Worked problems in predicted binding to a bacterial dioxygenase-domain protein

The target is an intradiol ring-cleavage dioxygenases domain-containing protein from Bacteria.

Target sequence: MRHWASVALLTLALGLVACVQSESKSQTRSNEPVVGGGEAMEAAFAGMPRSLASRARIAPEGEPGMRLRLSGIVKNQDGSPAPGIIVYAYHTDRNGQYPRAETRHGRLRGWAKTDANGRYEFETIRPGAYPGGADPEHIHMHVIEPGRCTYWISDVRFADDPLLKRARPEPEPKRGGSGLATPTKEGDVWMVRRDIILGLNVPGWRAP
Starting binder, the first current lead: MRRLYTIGGLFSVEVDPDDKDKAWNKMSQIKDKMVQYFANQPPDDDEIDKEMRKAFKEHDRIYDELFFN

Here is the predicted structure of the unmutated complex.
């Protein structure tokens, strides 16, 4: 993607702000090009912290909704764990709406960098389905492979969601593997697992 | 005053710029429809990739105009 100047500079600035826009340009990095289409990925880079842990909080403690921990193992296609991978997730509030924020992905989003065993975890809430029942509950996810590429992977969806059974599902590409999860409850927290296989079913992805 | 936006010739959204929360939700919903549409297009098609990038640039421009002016 070679659109560095035309998107960020022209939209936000009246020509005065080249130095301000340099922070926005770090979010569209040429050494992690988007592969596989689906969405332009600038929103996933906007506001990304310089230092990432393997656990991250998407929803603050006071966010209304049922508490949920989303976790998994990121693996290479040969089955080995993949450390140092950035997993990005975003989703709606409990009412199925994206709370206002600086990007189109809303406020409820976060980044985790996988640890030595390929593990990541997000502390959040269970999202609601879109109003009117048009789309079941889901969590959107992107993978950033530092120095290599960025891509969309298939949403987390919840097997106990009654809307999922009534929806006429379009074929799932299973990017990074299946996102269908069966939540289990531990105390007052829903536990959801979404393991990821790097590049699986992602068009244009190349093994290292 | 309501505004009608058309994105890529395939998507339209009508928002009231004075109702920021409702406008936000409409822009978020159209974004999801755009993602679904482009994910269902043939992969490795240069014209589709070009259309996708233009559509999301326009969506981001509208979003910035509505919420960050």
């Amino acid at each position: 993607m070679r659109h560095w100047a035309s998107v960020a500079l022209l939209t936000l600035a009246l020509g005065l702000v080249a130095c301000v826009q340099s922070e926005s340009k770090s979010q569209t990095r040429s050494n992690e090009p988007v592969v596989g289409g689906g969405e332009a990925m600038e929103a996933a880079f906007a506001g990304m912290p310089r230092s990432l842990a393997s656990r991250a909080r998407i929803a603050p403690e006071g966010e209304p909704g049922m508490r949920l921990r989303l976790s998994g193992i990121v693996k290479n296609q040969d089955g080995s764990p993949a450390p140092g991978i950035i997993v990005y997730a975003y989703h709606t509030d409990r009412n199925g709406q994206y709370p206002r924020a600086e990007t189109r992905h809303g406020r409820l989003r976060g980044w985790a960098k996988t640890d030595a065993n390929g593990r990541y975890e997000f502390e959040t809430i269970r999202p609601g389905a879109y109003p009117g029942g048009a789309d079941p509950e889901h969590i959107h996810m992107h993978v950033i492979e530092p120095g290599r590429c960025t891509y969309w992977i298939s949403d987390v969806r919840f097997a106990d969601d009654p809307l999922l059974k009534r929806a006429r599902p379009e074929p799932e590409p299973k990017r990074g593997g299946s996102g269908l999860a069966t939540p289990t409850k531990e105390g007052d927290v829903w536990m959801v697992r979404r393991d990821i296989i790097l590049g699986l079913n992602v068009p244009g992805w190349r093994a290292p | 005053m309501r505004r009608l936006y058309t994105i890529g010739g395939l998507f339209s959204v009508e928002v009231d710029p004075d109702d920021k929360d409702k406008a936000w939700n409409k822009m978020s919903q159209i974004k999801d429809k755009m993602v679904q549409y482009f994910a269902n297009q043939p992969p490795d098609d240069d014209e589709i990739d070009k259309e996708m990038r233009k559509a999301f640039k326009e969506h981001d421009r509208i979003y910035d105009e509505l919420f960050f002016n």

Structures and binding verdicts alike are computed estimates of interface quality, and no experiment stands behind them.

1. What does R61I, a substitution in helix 2 of the binder, do to predicted binding? Prediction: the mutant is a poorer predicted binder than the current lead, which stays in place. R61 has no steady contact with the target, so no lost bond accounts for the result. The model also reaches no pose for I61 that it trusts, leaving its new surroundings unknown. Exchanging a charged side chain for a greasy one may be unfavorable here, but the contacts do not show why.

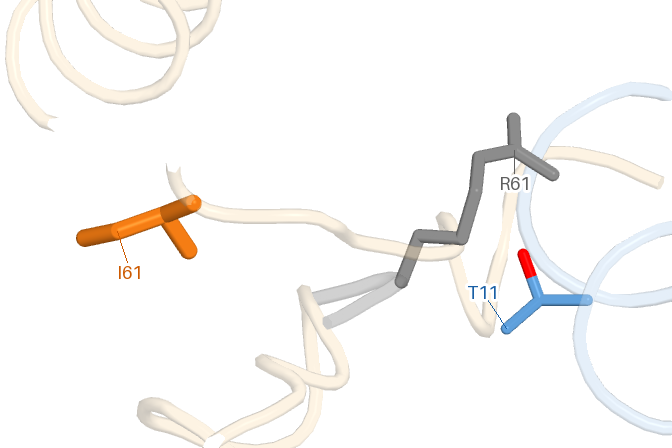
Close-up of R61I laid onto the earlier pose, with the old side chain gray, the new one orange and the target's T11 blue. In every panel, a dashed line is a polar contact in that particular model; the text follows the consensus of the predictions, so the two can differ.

2. F56 also lies in helix 2. How does the mutant F56W compare with the current lead? Prediction: it is less likely to bind, by the model, and the lead is kept. In the lead, F56 rests against the target's E39 and A40. Both side chains are aromatic, but tryptophan is bulkier, and the extra size may be hard to fit at this spot. That remains an inference, since the placement of W56 is too uncertain to read.

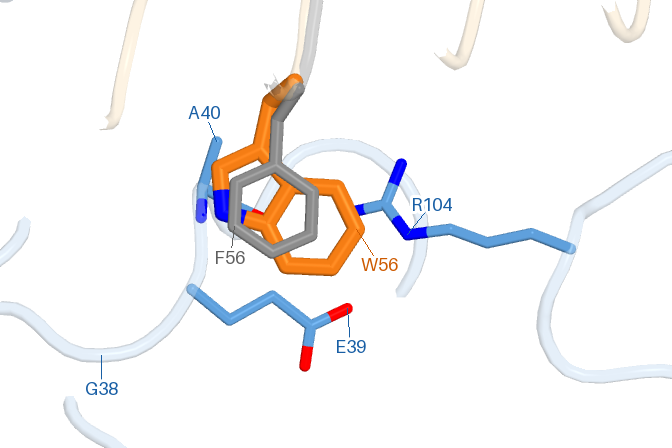
Close-up of F56W laid onto the earlier pose, with the target's G38, E39, A40 and R104.

3. Two substitutions come together: N25Y in helix 1 and K57R in helix 2. Where does that leave predicted affinity? Prediction: it is lower, and the current lead stands. N25 begins in contact with the target's Q97, while K57 touches nothing steadily. K57R keeps the positive charge, whereas N25Y puts a large aromatic ring where a small polar side chain was. That bulk may be a problem, but the pair is not separated, and neither new side chain has a dependable modelled position.

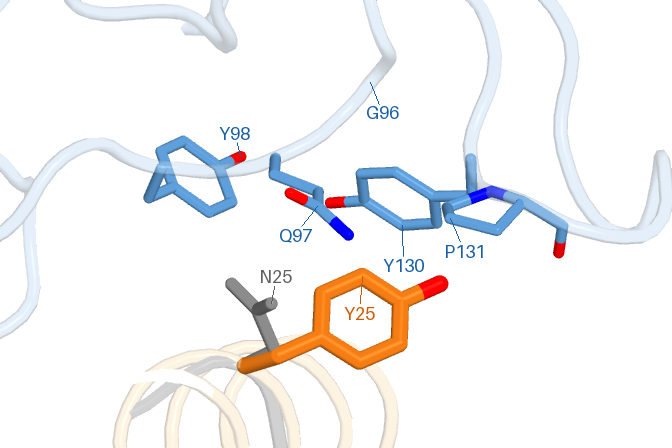
Close-up of N25Y laid onto the earlier pose, with the target's G96, Q97, Y98, Y130 and P131.

4. Now D32N in helix 1 is paired with K57E in helix 2. Is the mutant a better or a poorer predicted binder? Prediction: poorer, so the lead does not change. D32 hydrogen-bonds to the target's Y130 and lies against it; K57 has no steady partner. D32N removes a negative charge and K57E reverses a positive one, so the binder's charge pattern changes in two places. Either change could matter. The model gives no trustworthy pose to decide between them.

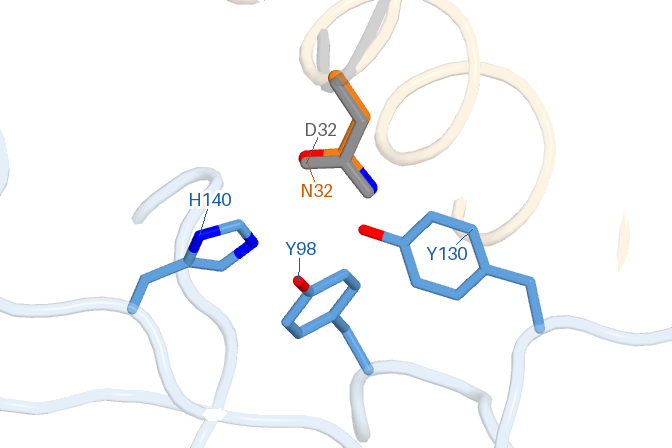
Close-up of D32N laid onto the earlier pose, with the target's Y98, Y130 and H140.

5. What if K57I is made alone? Prediction: the substitution is tolerated, with predicted affinity about level, and the current lead is retained. Neither K57 nor I57 makes a steady target contact, which fits a small effect. The pose does shift, however. N25 gains a hydrogen bond to the backbone of the target's Y98, while V35 leaves E39 and Y63 loses both its contact with T103 and its hydrogen bond to that residue's backbone. These gains and losses may roughly cancel.

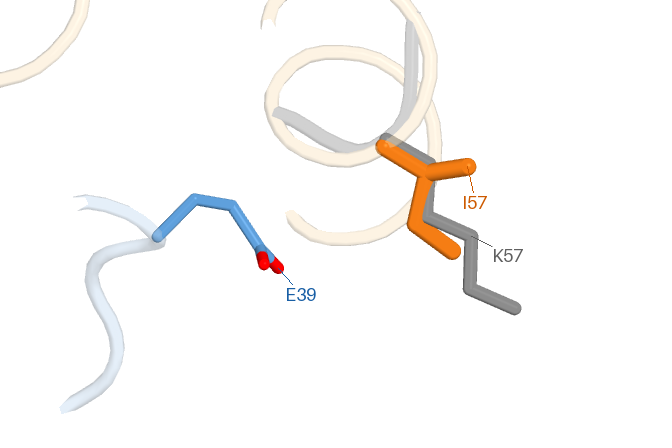
Close-up of K57I, with the old binder laid onto the new pose and the target's E39 shown.

6. Helix 1 takes two aromatic side chains at once, N25F and D32W. What happens to predicted binding? Prediction: the pair is predicted to be damaging, and the lead remains. In the lead, N25 meets the target's Q97, and D32 both hydrogen-bonds to Y130 and lies against it. Both substitutions replace smaller polar side chains with large, mostly nonpolar ones, which may suit these polar contacts badly. The share owed to each is unknown, and the new contacts cannot be read with confidence.

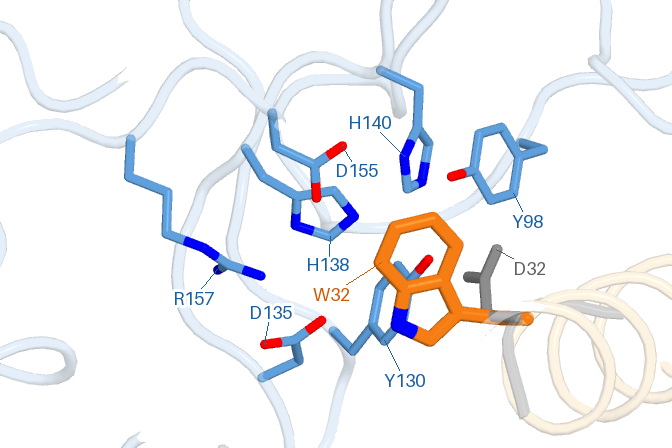
Close-up of D32W laid onto the earlier pose, with the target's Y98, Y130, D135, H138, H140, D155 and R157.

7. K31 is a long, charged side chain in helix 1. How does K31S fare? Prediction: it is predicted to diminish binding, and the current lead holds. K31 hydrogen-bonds to the target's Y90. Serine is also polar, but it is much shorter and uncharged, so it may fail to replace that contact. The model offers no reliable arrangement for S31, so the loss of the bond is likely rather than seen.

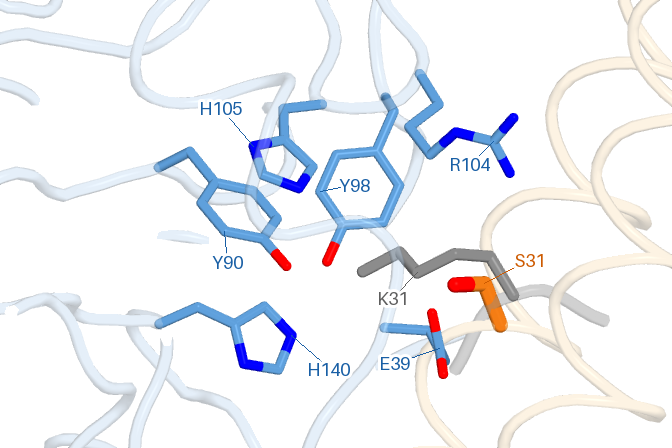
Close-up of K31S, with the target's E39, Y90, Y98, R104, H105 and H140.

8. Y63F, in helix 2, removes a single hydroxyl group. Does that help or hurt? Prediction: the mutant is by far the better predicted binder, and it becomes the current lead. Y63 hydrogen-bonds to the backbone of the target's T103 and touches both T103 and R104; F63 keeps only the contact with R104. Around it, D60 now lies against R104, D64 forms a salt bridge with R104, and F68 reaches T103. The added acidic contacts with a basic residue may outweigh the lost hydrogen bond.

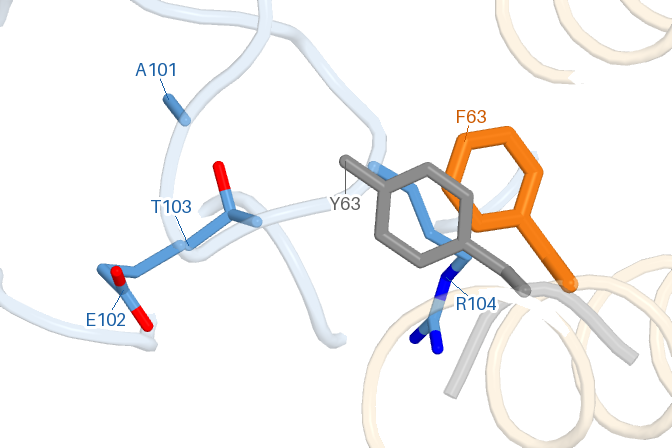
Close-up of Y63F, with the target's A101, E102, T103 and R104.

9. With F63 in place, D64 in helix 2 is replaced by tyrosine: D64Y. What is the effect? Prediction: predicted affinity is lower, and the F63 lead is kept. D64 makes a salt bridge with the target's R104, while Y64 has no steady target contact. Elsewhere, the binder's N40 gains a contact with P171 and H59 a hydrogen bond to R104. Those gains do not seem to make up for a lost negative charge beside an arginine.

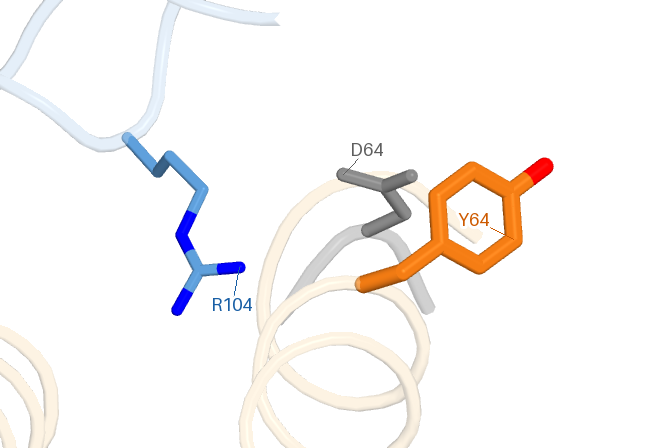
Close-up of D64Y, with the target's R104.

10. Position 61 in helix 2 is revisited with R61Q. Does the result match that of R61I? Prediction: no; this substitution is tolerated, with no clear change in predicted binding, and the lead stays. Neither R61 nor Q61 holds a steady target contact, and the only change noted is N40 of the binder meeting the target's P171. Glutamine gives up the charge but remains polar, unlike isoleucine. Polarity may therefore matter more here than charge.

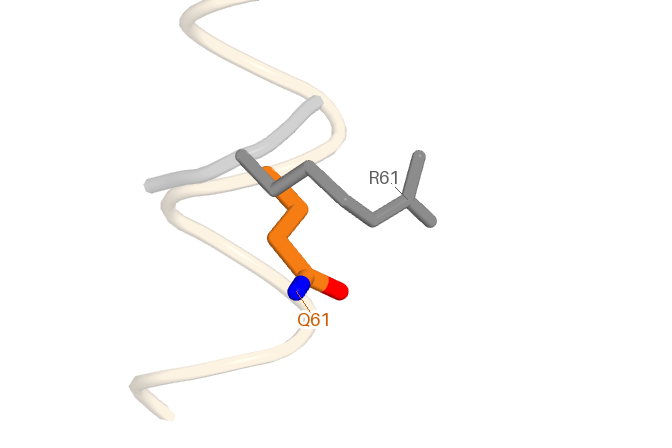
Close-up of R61Q, in which no target residue is close enough to be drawn.

11. D44 sits in the loop between the binder's helices. What does D44I do? Prediction: the mutant comes out about equal to the current lead, which is not replaced. D44 rests on the target's P203, and I44 has no steady contact. The pose shifts, and the binder's V35 and F38 both gain contact with W152. These nonpolar contacts with an aromatic residue may compensate for what is lost at the loop.

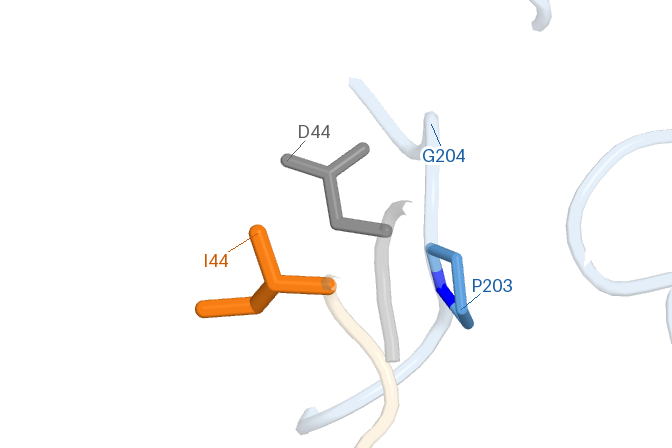
Close-up of D44I, with the target's P203 and G204.

12. N25S tests helix 1 with a smaller polar side chain, and this time nothing else changes. How does it compare? Prediction: it is a far poorer predicted binder, and the lead stands. In this lead, N25 hydrogen-bonds to the target's Q97 and lies against it. Serine can also hydrogen-bond but is shorter, so it may hold Q97 less well. No trustworthy pose for S25 is available to confirm that.

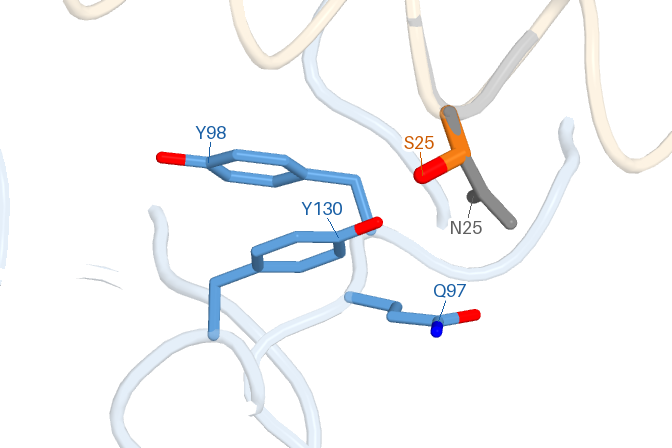
Close-up of N25S laid onto the earlier pose, with the target's Q97, Y98 and Y130.

13. I62L, in helix 2, exchanges one nonpolar side chain for another of the same size. Is anything gained or lost? Prediction: the substitution is predicted to be advantageous, and this mutant becomes the current lead. Neither I62 nor L62 touches the target steadily, so any benefit is indirect. K20 gains contact with the target's R100, N25 a hydrogen bond to the backbone of Y98, and V35 contact with W152. In exchange, W24 loses its hydrogen bond to the Y98 backbone, and D32 loses its hydrogen bond to and contact with Y98. Why leucine favors this arrangement is not evident from the contacts.

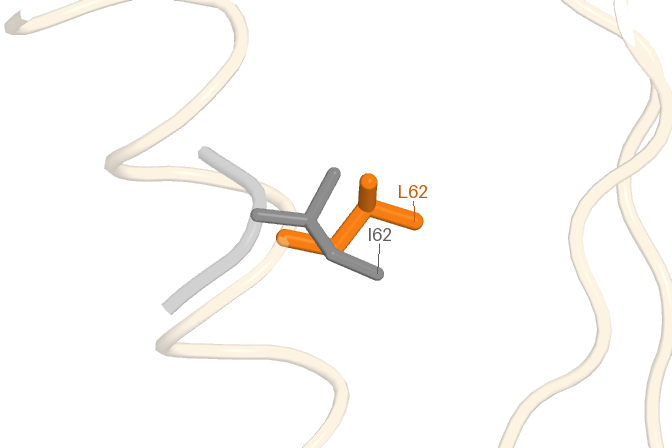
Close-up of I62L, in which no target residue is close enough to be drawn.

14. Y5F in strand 1 and S28V in helix 1 are made together. What is the combined effect? Prediction: the pair is predicted to boost binding, and the mutant takes over as the current lead. Position 5 has no steady target contact before or after. Position 28 touches the target's Y98 both ways, and nonpolar valine may suit that aromatic ring better than serine. N25 also gains contact with Y98, and D32 no longer sits near the like-charged D135, although D60 now lies close to the like-charged E42. The gain cannot be assigned to either substitution alone.

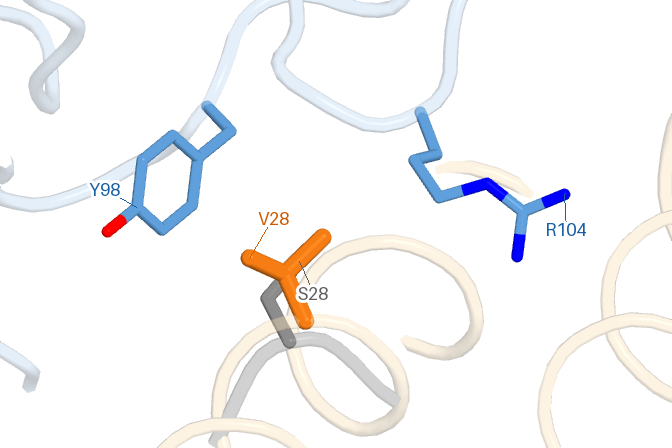
Close-up of S28V, with the target's Y98 and R104.

15. N25S returns in the new lead, now with R61Q. Does it behave as before? Prediction: it does not; the pair is tolerated, predicted affinity is about unchanged, and the lead stays. S25 keeps the hydrogen bonds to the target's Q97 and to the Y98 backbone, as well as contact with Q97, losing only N25's contact with Y98. W24 picks up contact with Y98, while P43 leaves P203 and F68 leaves T103. The retained polar contacts may explain the mild result, though the altered background and R61Q could also contribute.

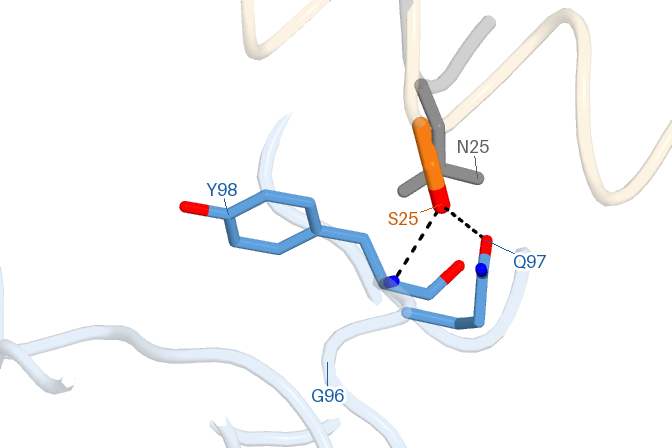
Close-up of N25S, with the target's G96, Q97 and Y98.

16. D32T in helix 1 is combined with D60Y in helix 2. How does the mutant rank? Prediction: it is less likely to bind, by the model, and the current lead is retained. T32 keeps the hydrogen bonds to the target's Y130 and H140 and adds contact with H140. Y60 still touches R104 but loses D60's salt bridge with it, and also D60's closeness to the like-charged E42. W24 gains a hydrogen bond to the Y98 backbone and contact with Y98, while P43 leaves P203. The missing salt bridge is a plausible cause, but D32T also removes an acid, and the two are not separated.

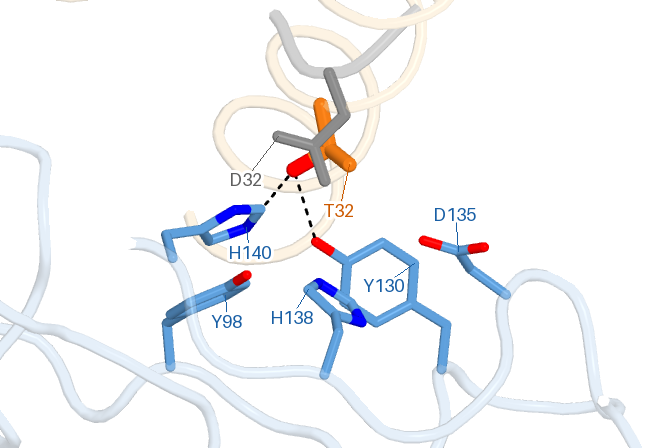
Close-up of D32T, with the target's Y98, Y130, D135, H138 and H140.

The best design overall is the mutant from problem 14. It carries Y5F, S28V, I62L and Y63F, and is a far better predicted binder than the starting design.

Final binder sequence: MRRLFTIGGLFSVEVDPDDKDKAWNKMVQIKDKMVQYFANQPPDDDEIDKEMRKAFKEHDRLFDELFFN

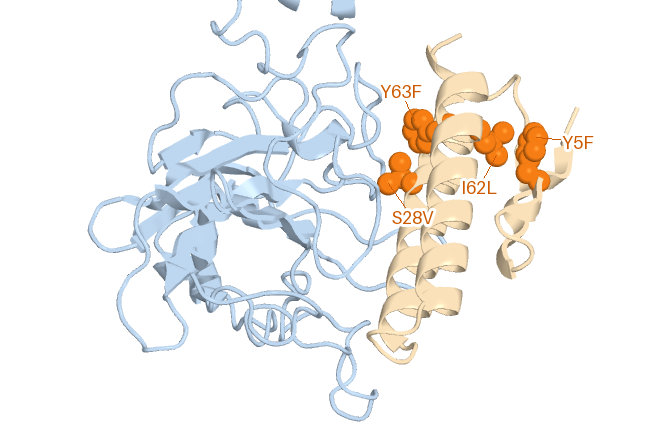
The whole final complex, with the target pale blue, the binder pale orange and the side chains that differ from the start shown as orange spheres.

What does this target want from a binder? The predictions favor acidic side chains facing its arginines. In the final model, D21 pairs with R100, and D60 and D64 pair with R104. Losing D64 alone is predicted to be damaging; D60 was changed only alongside D32, and D21 was never varied.

Beside R104, position 63 favors phenylalanine over tyrosine. Position 56, against G38 and E39, favors phenylalanine over the larger tryptophan. Position 31 favors a long basic side chain, which meets E39 and Y90, over short serine.

Position 25 calls for a small polar side chain that can hydrogen-bond near Q97 and Y98. Asparagine is the safer choice, because serine does far worse in one lead and is tolerated, alongside R61Q, in a later one. Aromatic side chains there appear only in poorer pairs. Aspartate at position 32, near Y130 and H140, is also worth keeping, though every substitution tried there came with another. Valine at position 28 suits Y98 in the best design, but its own contribution is unproven.

Away from steady contact, leucine is favored at position 62, and position 61 accepts glutamine but not isoleucine. Isoleucine is tolerated at 57 and, in an earlier lead, at loop position 44. V35 and A39 against W152, and P43 against P203, add nonpolar contact that was never tested directly. Above all, the predictions advise against giving up acids near the arginines, or crowding the small polar site at position 25 with bulk.